# Reading a minibinder's interface with a zinc-ribbon domain-containing protein

A glutamate projects from a helix of our target, a zinc-ribbon domain-containing protein, where both helices of a 64-residue minibinder reach toward it. Every structure here is modelled, and every effect on binding is a computed judgment of that structure, not a measurement.

Target sequence: MIDKYLYYSTGSIKKINPDWVVEQLANEGYTMLSTYESINKPFKFICPNGHKNKITLNNWNQSKRCSMCSHNNVYRNDGAKSFFEKFGYTIIEGEYKNNRSPMKYVCSKGHINTVTLSALKHYNSTCPYCKGTRTSIEDVRKFLSDRGCELLRPLIDFKQEYKVVYKNAKGEIKEKYWRTIKTTKKL

Starting binder: SEIEEAIREIERRMQQWRRRLRRVQQHPPSSASERRAQRRFRRFAQRRLRHYSRVLANLRAQLQ

In silico complex, binder last:
């Protein structure tokens, strides 16, 4: 994450960080061609459609975008993508129509989920696999392999009472509920 | 499969970033401000490409 502000050595704010401005534009598919200087001084950019244009950060903050593009709809889809990218999430399916549109994404660890922008923004509904509220086959495999075991069959049931078949470090084939495996010292 | 679809989308995103980098090369900087801006964008784009490479590795591991 890039800090919004640059600071004097005293800790007081010096100015808005030009690298942060690059990040804001880049998250919406805009490529800056000149450096941010001040809020009302125009900087050059290339828009997602390839237009070369200028804007001020003040106008950008008022939701203005490339004047050579047809009206505003492209910006709203890029805004949703930009917000997901702040979490390291890449939208892979779903059309943004409003904040309740379901969006399928992949997280930084490769888990695939669906969430709305509203749930992510207002309720911090982040990846349930990363939080540990949902278990994937890959999480089970990793848990077992970290302990010298090998997963032999995939999970069949998505409920808490998963039966797992695995080979332990001694080569013994075991069958236990996942709930039991999570709390067992010796597998 | 869903994982294979995610892989294709990540690859598509990486290709878009590579095209953006090539497009910047087509706009040679004519000032110190423009040189700084292009350096900043290249750094950001490379960071983004590294992120997608990690996501891609994690997705491909799920196919084995």
């Amino acid at each position: 994450m890039i800090d919004k502000y640059l600071y004097y050595s005293t800790g007081s704010i010096k100015k808005i960080n030009p690298d942060w401005v690059v990040e804001q534009l880049a998250n919406e598919g805009y490529t800056m061609l000149s450096t941010y200087e001040s809020i009302n001084k125009p900087f050059k950019f290339i828009c997602p459609n390839g237009h070369k244009n200028k804007i001020t950060l003040n106008n950008w903050n008022q939701s203005k975008r490339c004047s050579m593009c047809s009206h505003n709809n492209v910006y709203r889809n890029d805004g949703a993508k930009s917000f997901f990218e702040k979490f390291g999430y890449t939208i892979i399916e779903g059309e943004y129509k409003n904040n309740r549109s379901p969006m399928k994404y992949v997280c930084s660890k490769g888990h695939i989920n669906t969430v709305t922008l509203s749930a992510l923004k207002h309720y911090n509904s982040t990846c349930p696999y990363c939080k540990g509220t949902r278990t994937s086959i890959e999480d089970v495999r990793k848990f077992l392999s970290d302990r010298g075991c090998e997963l032999l069959r995939p999970l069949i049931d998505f409920k808490q009472e998963y039966k797992v078949v695995y080979k332990n470090a001694k080569g013994e084939i075991k069958e236990k509920y996942w709930r039991t495996i999570k709390t067992t010292k010796k597998l | 499969s869903e994982i294979e679809e995610a892989i294709r989308e990540i690859e598509r995103r990486m290709q878009q970033w590579r095209r953006r980098l090539r497009r910047v090369q087509q706009h040679p900087p004519s000032s110190a401000s423009e040189r700084r801006a292009q350096r900043r964008f290249r750094r950001f784009a490379q960071r983004r490409l590294r992120h997608y490479s990690r996501v891609l590795a994690n997705l491909r591991a799920q196919l084995q």

That glutamate is target E85, met initially by binder R13, R48 and Y52. Each variant makes substitutions in the parent sequence, the best binder so far.

## A6->T + L59->N

Were the binder to carry A6->T + L59->N, how would it fare? Likely far worse than the parent sequence. Binder A6 rests against target I92, and L59 against target V106 and G110. The variant cannot be placed reliably. Polar groups may suit these greasy spots poorly, though we cannot separate the substitutions.

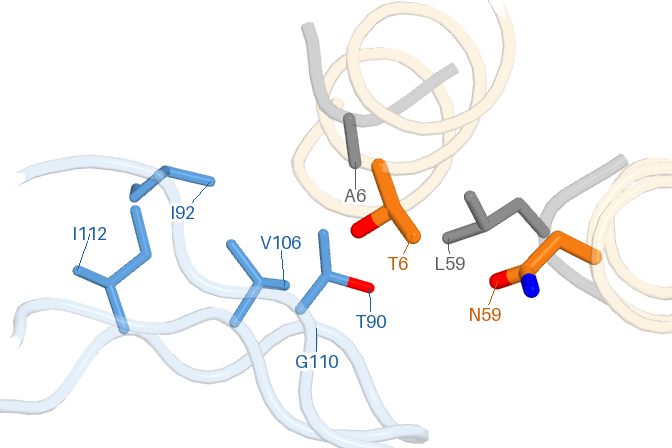
A6->T + L59->N near target I92, V106 and G110, with old side chains gray, new ones orange and target residues blue. These views use one predicted model apiece and draw its polar contacts as dashes; a bond that most other predictions lack is treated as absent in the text.

## I10->E + R13->G + F44->M

Is I10->E + R13->G + F44->M predicted to strengthen or weaken binding? To weaken it greatly, leaving no dependable pose. Binder I10 covers target T90 and V106, R13 pairs with target E85, and F44 lies on target V22, E23 and A26. Burying a charge, losing a salt bridge or loosening the helix with glycine could each contribute.

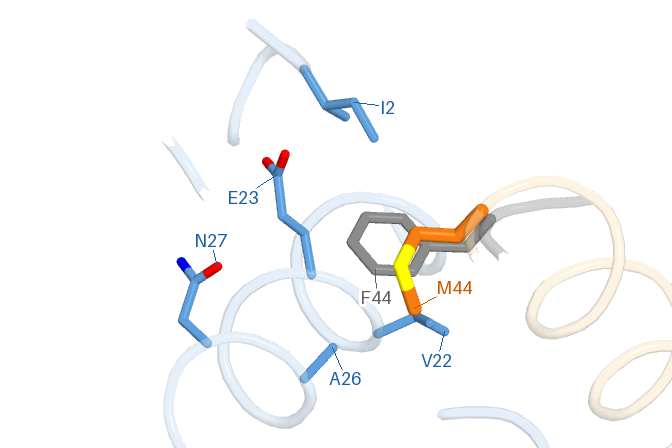
F44->M beside target V22, E23 and A26.

## R23->Q + E34->D + Q38->H

Does R23->Q + E34->D + Q38->H make a better or a worse binder? A better one, by prediction. Binder Q23 still touches target I46, and D34 keeps the salt bridge to target K44. H38 reaches target L33, where glutamine had no steady partner. That added packing may help, but is not tested alone. All three substitutions carry forward.

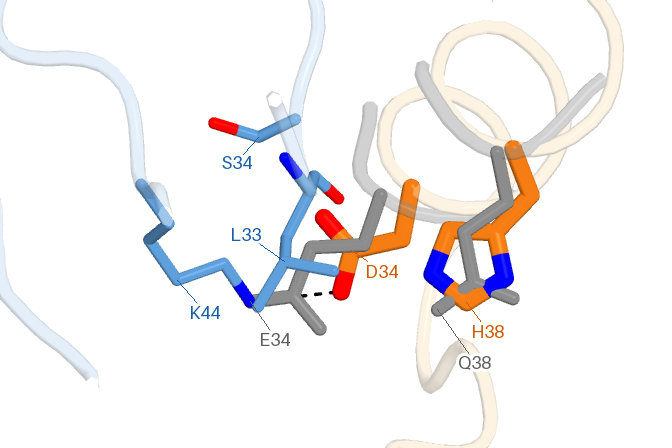
E34->D + Q38->H beside target L33, S34 and K44.

## Y52->M

How would a binder carrying Y52->M compare with the parent sequence? Likely worse. The tyrosine hydroxyl hydrogen-bonds to target E85, while methionine finds no lasting contact. Binder L59 picks up target I112, apparently too little to compensate.

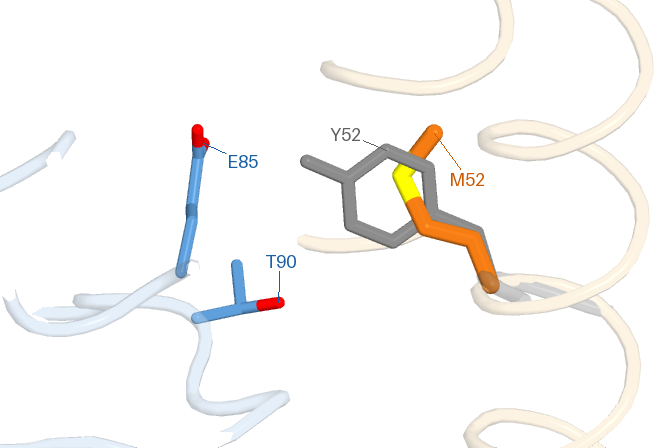
Y52->M near target E85 and T90.

## F44->I + Y52->M

Should we expect F44->I + Y52->M to strengthen or weaken binding? It is predicted to strengthen it, and both substitutions are kept. Binder I44 touches target V22 as well as E23 and A26, M52 now leans on target E85, and R13 gains bonds to target D78 and S82. Since Y52->M alone loses ground, isoleucine makes the difference here, perhaps because its smaller, branched shape lets the helices settle differently.

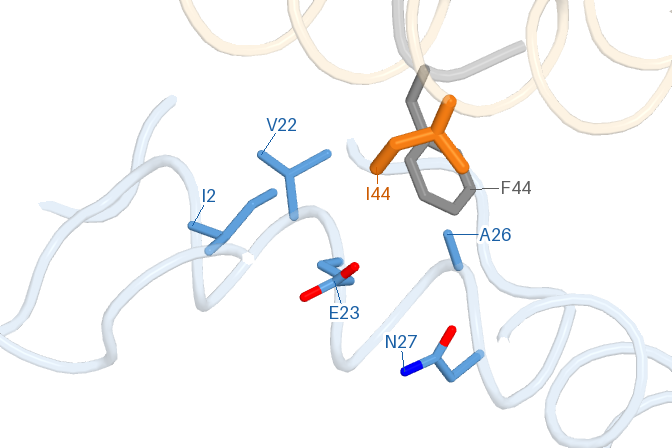
F44->I against target V22, E23 and A26.

## R13->F + R20->I + L59->I

Would you call R13->F + R20->I + L59->I a better or a worse binder? The prediction is much worse, with no trustworthy placement. Binder R13 bridges to target D78 and E85, which phenylalanine cannot do. That is a plausible cause, though R20 beside target G29 and L59 on target V106 change too.

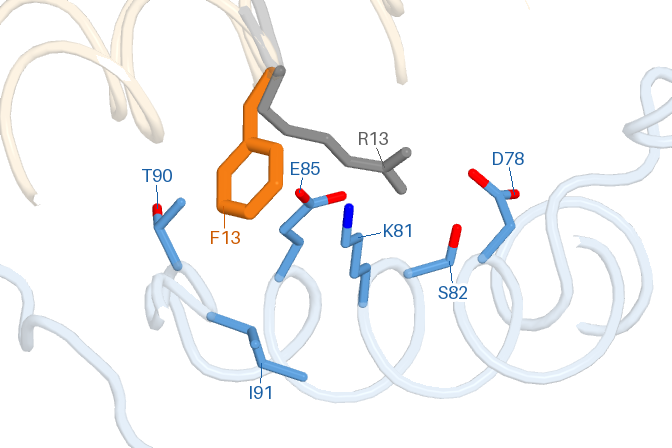
R13->F, laid onto the earlier design's pose, near target D78, S82 and E85.

## R36->A

With R36->A, how would the binder fare? Likely worse than the parent sequence. The arginine lies along target P18 and pairs with target D19, whereas alanine only grazes target T35. Salt bridges appear elsewhere, including binder R47 to target E23, but seemingly do not replace that reach and charge.

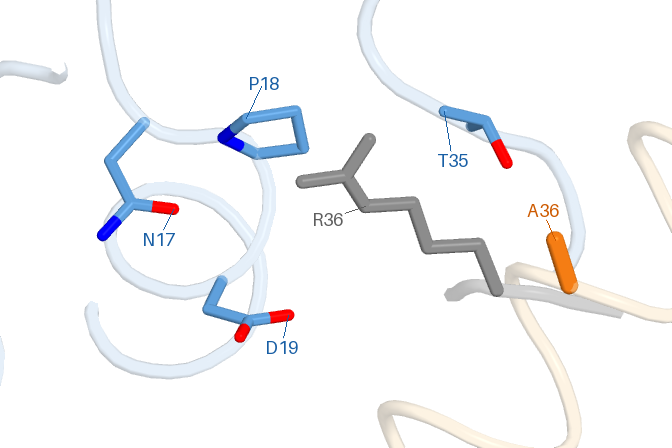
R36->A near target P18, D19 and T35.

## Q26->E + D34->E + I44->V

Is Q26->E + D34->E + I44->V predicted to tighten or loosen binding? To loosen it sharply. Binder position 26 has no steady partner either way, and E34 trades contacts with target S34 and T35 for a salt bridge to target K44. V44 keeps target E23 but loses V22 and A26. Valine may be too short for that patch, although it is not tested separately.

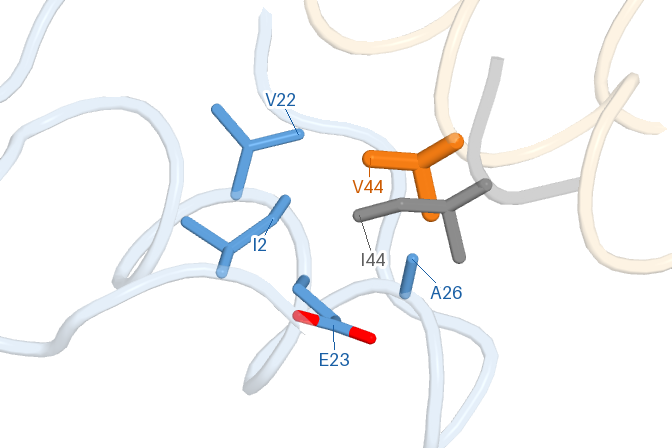
I44->V beside target V22, E23 and A26.

## D34->F

Does D34->F turn this into a better or a worse binder? Neither; predicted binding stays comparable, and the parent sequence stands. Aspartate's hydrogen bond to the target T35 backbone gives way to ring packing on target V22 and M32. The binder shifts, its W17 reaching target N49 and G50 as its R13 leaves target D78. Gains and losses appear to cancel.

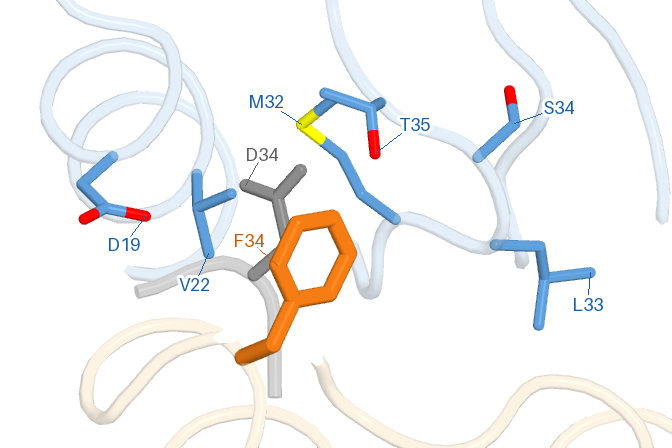
D34->F among target V22, M32, S34 and T35.

## E2->D + E9->L + R48->H

Were we to introduce E2->D + E9->L + R48->H, how would the binder do? Likely far worse, with no convincing pose. In the parent sequence, E2 pairs with target K104, E9 touches target I92, and R48 hydrogen-bonds to target N27. The shorter aspartate and histidine might fail to reach their partners.

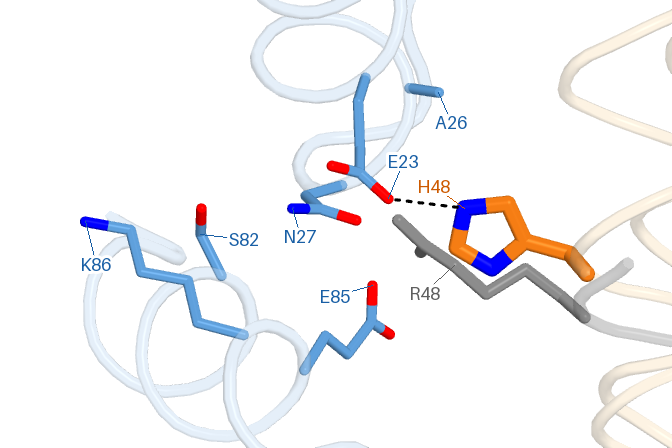
R48->H near target N27 and E85.

## D34->Y + R48->E + L59->E

Will D34->Y + R48->E + L59->E strengthen or weaken predicted binding? It weakens it severely, and the binder's position becomes uncertain. Tyrosine replaces the aspartate bonded to target T35. One glutamate replaces the arginine beside acidic target E85, and another the leucine on nonpolar target V106, so repulsion and a buried charge are reasonable suspects.

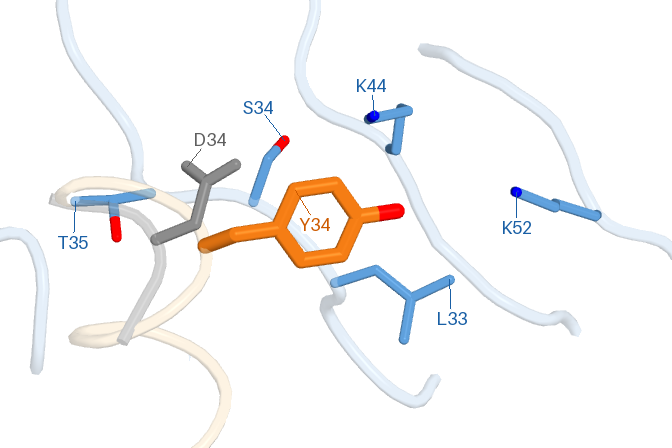
D34->Y, laid onto the earlier design's pose, near target S34, T35 and K44.

## E9->D + S33->Y + D34->I

Can you judge whether E9->D + S33->Y + D34->I gives a better or a worse binder? A far worse one, as modelled. Binder D9 retains target I92, Y33 spreads over target P18, V22, M32 and T35, and I34 covers target M32 through S34. Yet binder R13 loses its bonds to target D78 and S82. Extra packing at one end may disturb the fit at the other.

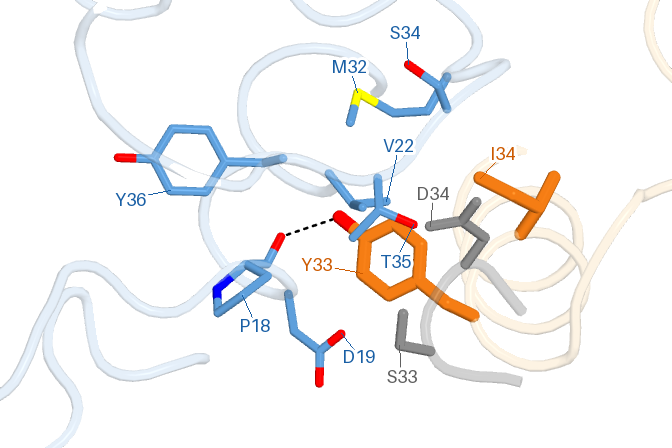
S33->Y + D34->I near target P18, V22, M32 and T35.

## R48->S

How would R48->S fare against the parent sequence? Likely far worse. The arginine hydrogen-bonds to target N27 while lying against target E85, and serine holds neither. A new salt bridge from binder R47 to target E23 does not rescue it. This lone substitution suggests that spanning the two target helices matters greatly.

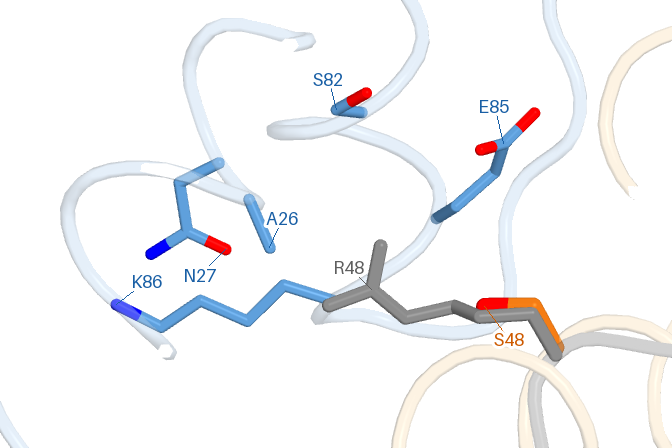
R48->S near target N27, E85 and K86.

## A6->W + R13->Y + F41->Y

Is A6->W + R13->Y + F41->Y expected to strengthen or weaken binding? To weaken it greatly, with no reliable complex to inspect. Tryptophan may crowd target I92, and binder Y13 cannot form arginine's salt bridges to target D78 and E85. Binder Y41 also adds a hydroxyl where phenylalanine meets target A26 and T31.

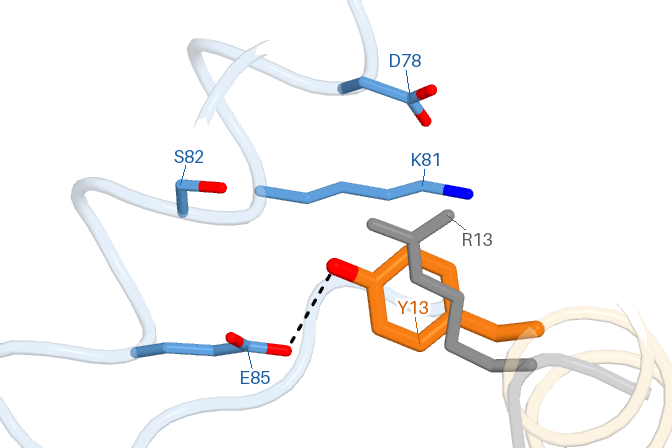
R13->Y beside target D78, K81, S82 and E85.

## E2->D + R20->I + V55->M

Does E2->D + R20->I + V55->M leave us a better or a worse binder? A much worse one in the prediction, without a settled pose. Binder E2 pairs with target K104, R20 lies over target G29, and V55 fits against target V106 and S108. Lost reach or crowding is possible, but the contacts cannot identify the cause.

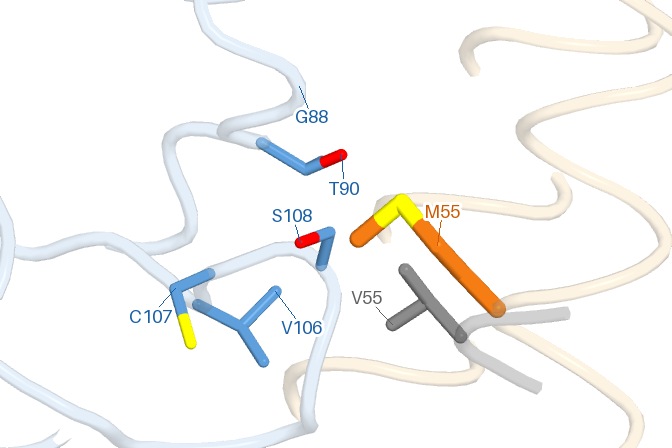
V55->M near target V106 and S108.

## R40->A

Were the binder to carry R40->A, how would it compare? Likely better, and this becomes the parent sequence. Alanine still touches target D19 and V22, giving up target I2 and the salt bridge to D19. Binder R43 takes over that bridge, while F41 gains target V22. A small side chain may let its neighbours fit more closely.

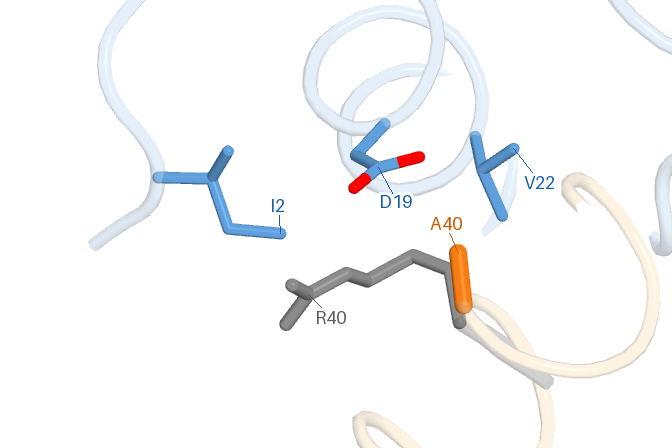
R40->A beside target I2, D19 and V22.

## I10->V + R54->A + R60->Q

Is I10->V + R54->A + R60->Q predicted to strengthen or weaken binding? To strengthen it, so all three carry forward. Binder V10 keeps target T90 but releases V106, while positions 54 and 60 lack steady contacts before and after. Binder V55 gains target V106, and N58 gains target S108 and K109. The second helix may seat better, though no single substitution can claim the credit.

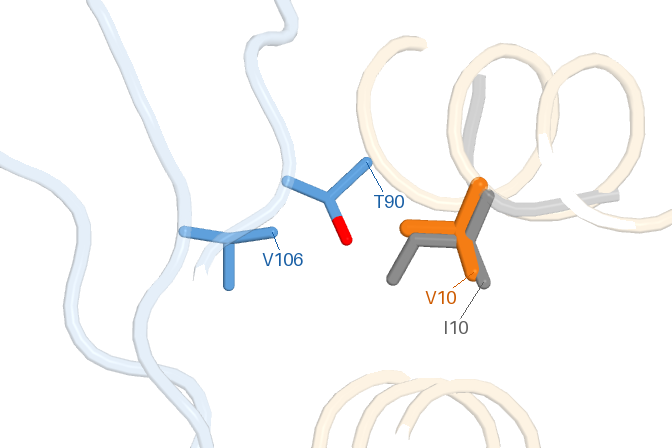
I10->V beside target T90 and V106.

## R36->W + R43->L + L59->Y

Would R36->W + R43->L + L59->Y make a better or a worse binder? A worse one, by prediction. Binder W36 merely brushes target D19, losing the salt bridge, and position 43 has no steady contact in either design. Y59 adds hydrogen bonds to target T90 and the V106 and C107 backbone, but binder A6 and E9 leave target I92. The larger ring may displace the first helix.

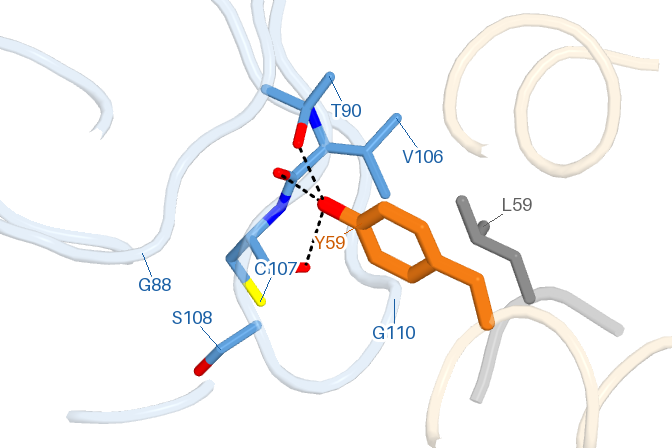
L59->Y near target T90, V106 and C107.

## What the target asks of a binder

The best design, predicted to bind far better than the start, carries I10->V + R23->Q + E34->D + Q38->H + R40->A + F44->I + Y52->M + R54->A + R60->Q.

Final binder: SEIEEAIREVERRMQQWRRRLRQVQQHPPSSASDRRAHRAFRRIAQRRLRHMSAVLANLQAQLQ

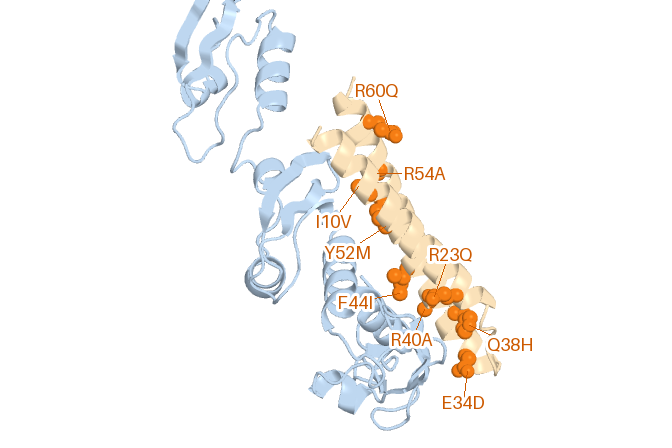
The final complex, with the target pale blue, the binder pale orange and side chains that differ from the start as orange spheres.

The predictions favor arginine at binder position 48, spanning target N27 and E85, and at 36, pairing with target D19; single substitutions support both. They also appear to favor R13 facing target D78 and E85, although it is only ever replaced alongside other residues.

Around target V22, they favor alanine at binder position 40 and isoleucine at 44, the latter tested with M52. Along target T90, I92 and V106, they favor modest nonpolar side chains: binder A6, V10, V55 and L59, on the evidence of combined substitutions. Binder position 34 is more accommodating, accepting aspartate or phenylalanine.

They discourage shortening R36 or R48, and variants that put polar or bulky groups on those target strands fare poorly. Added local contacts deserve caution whenever they come at the cost of the fit elsewhere.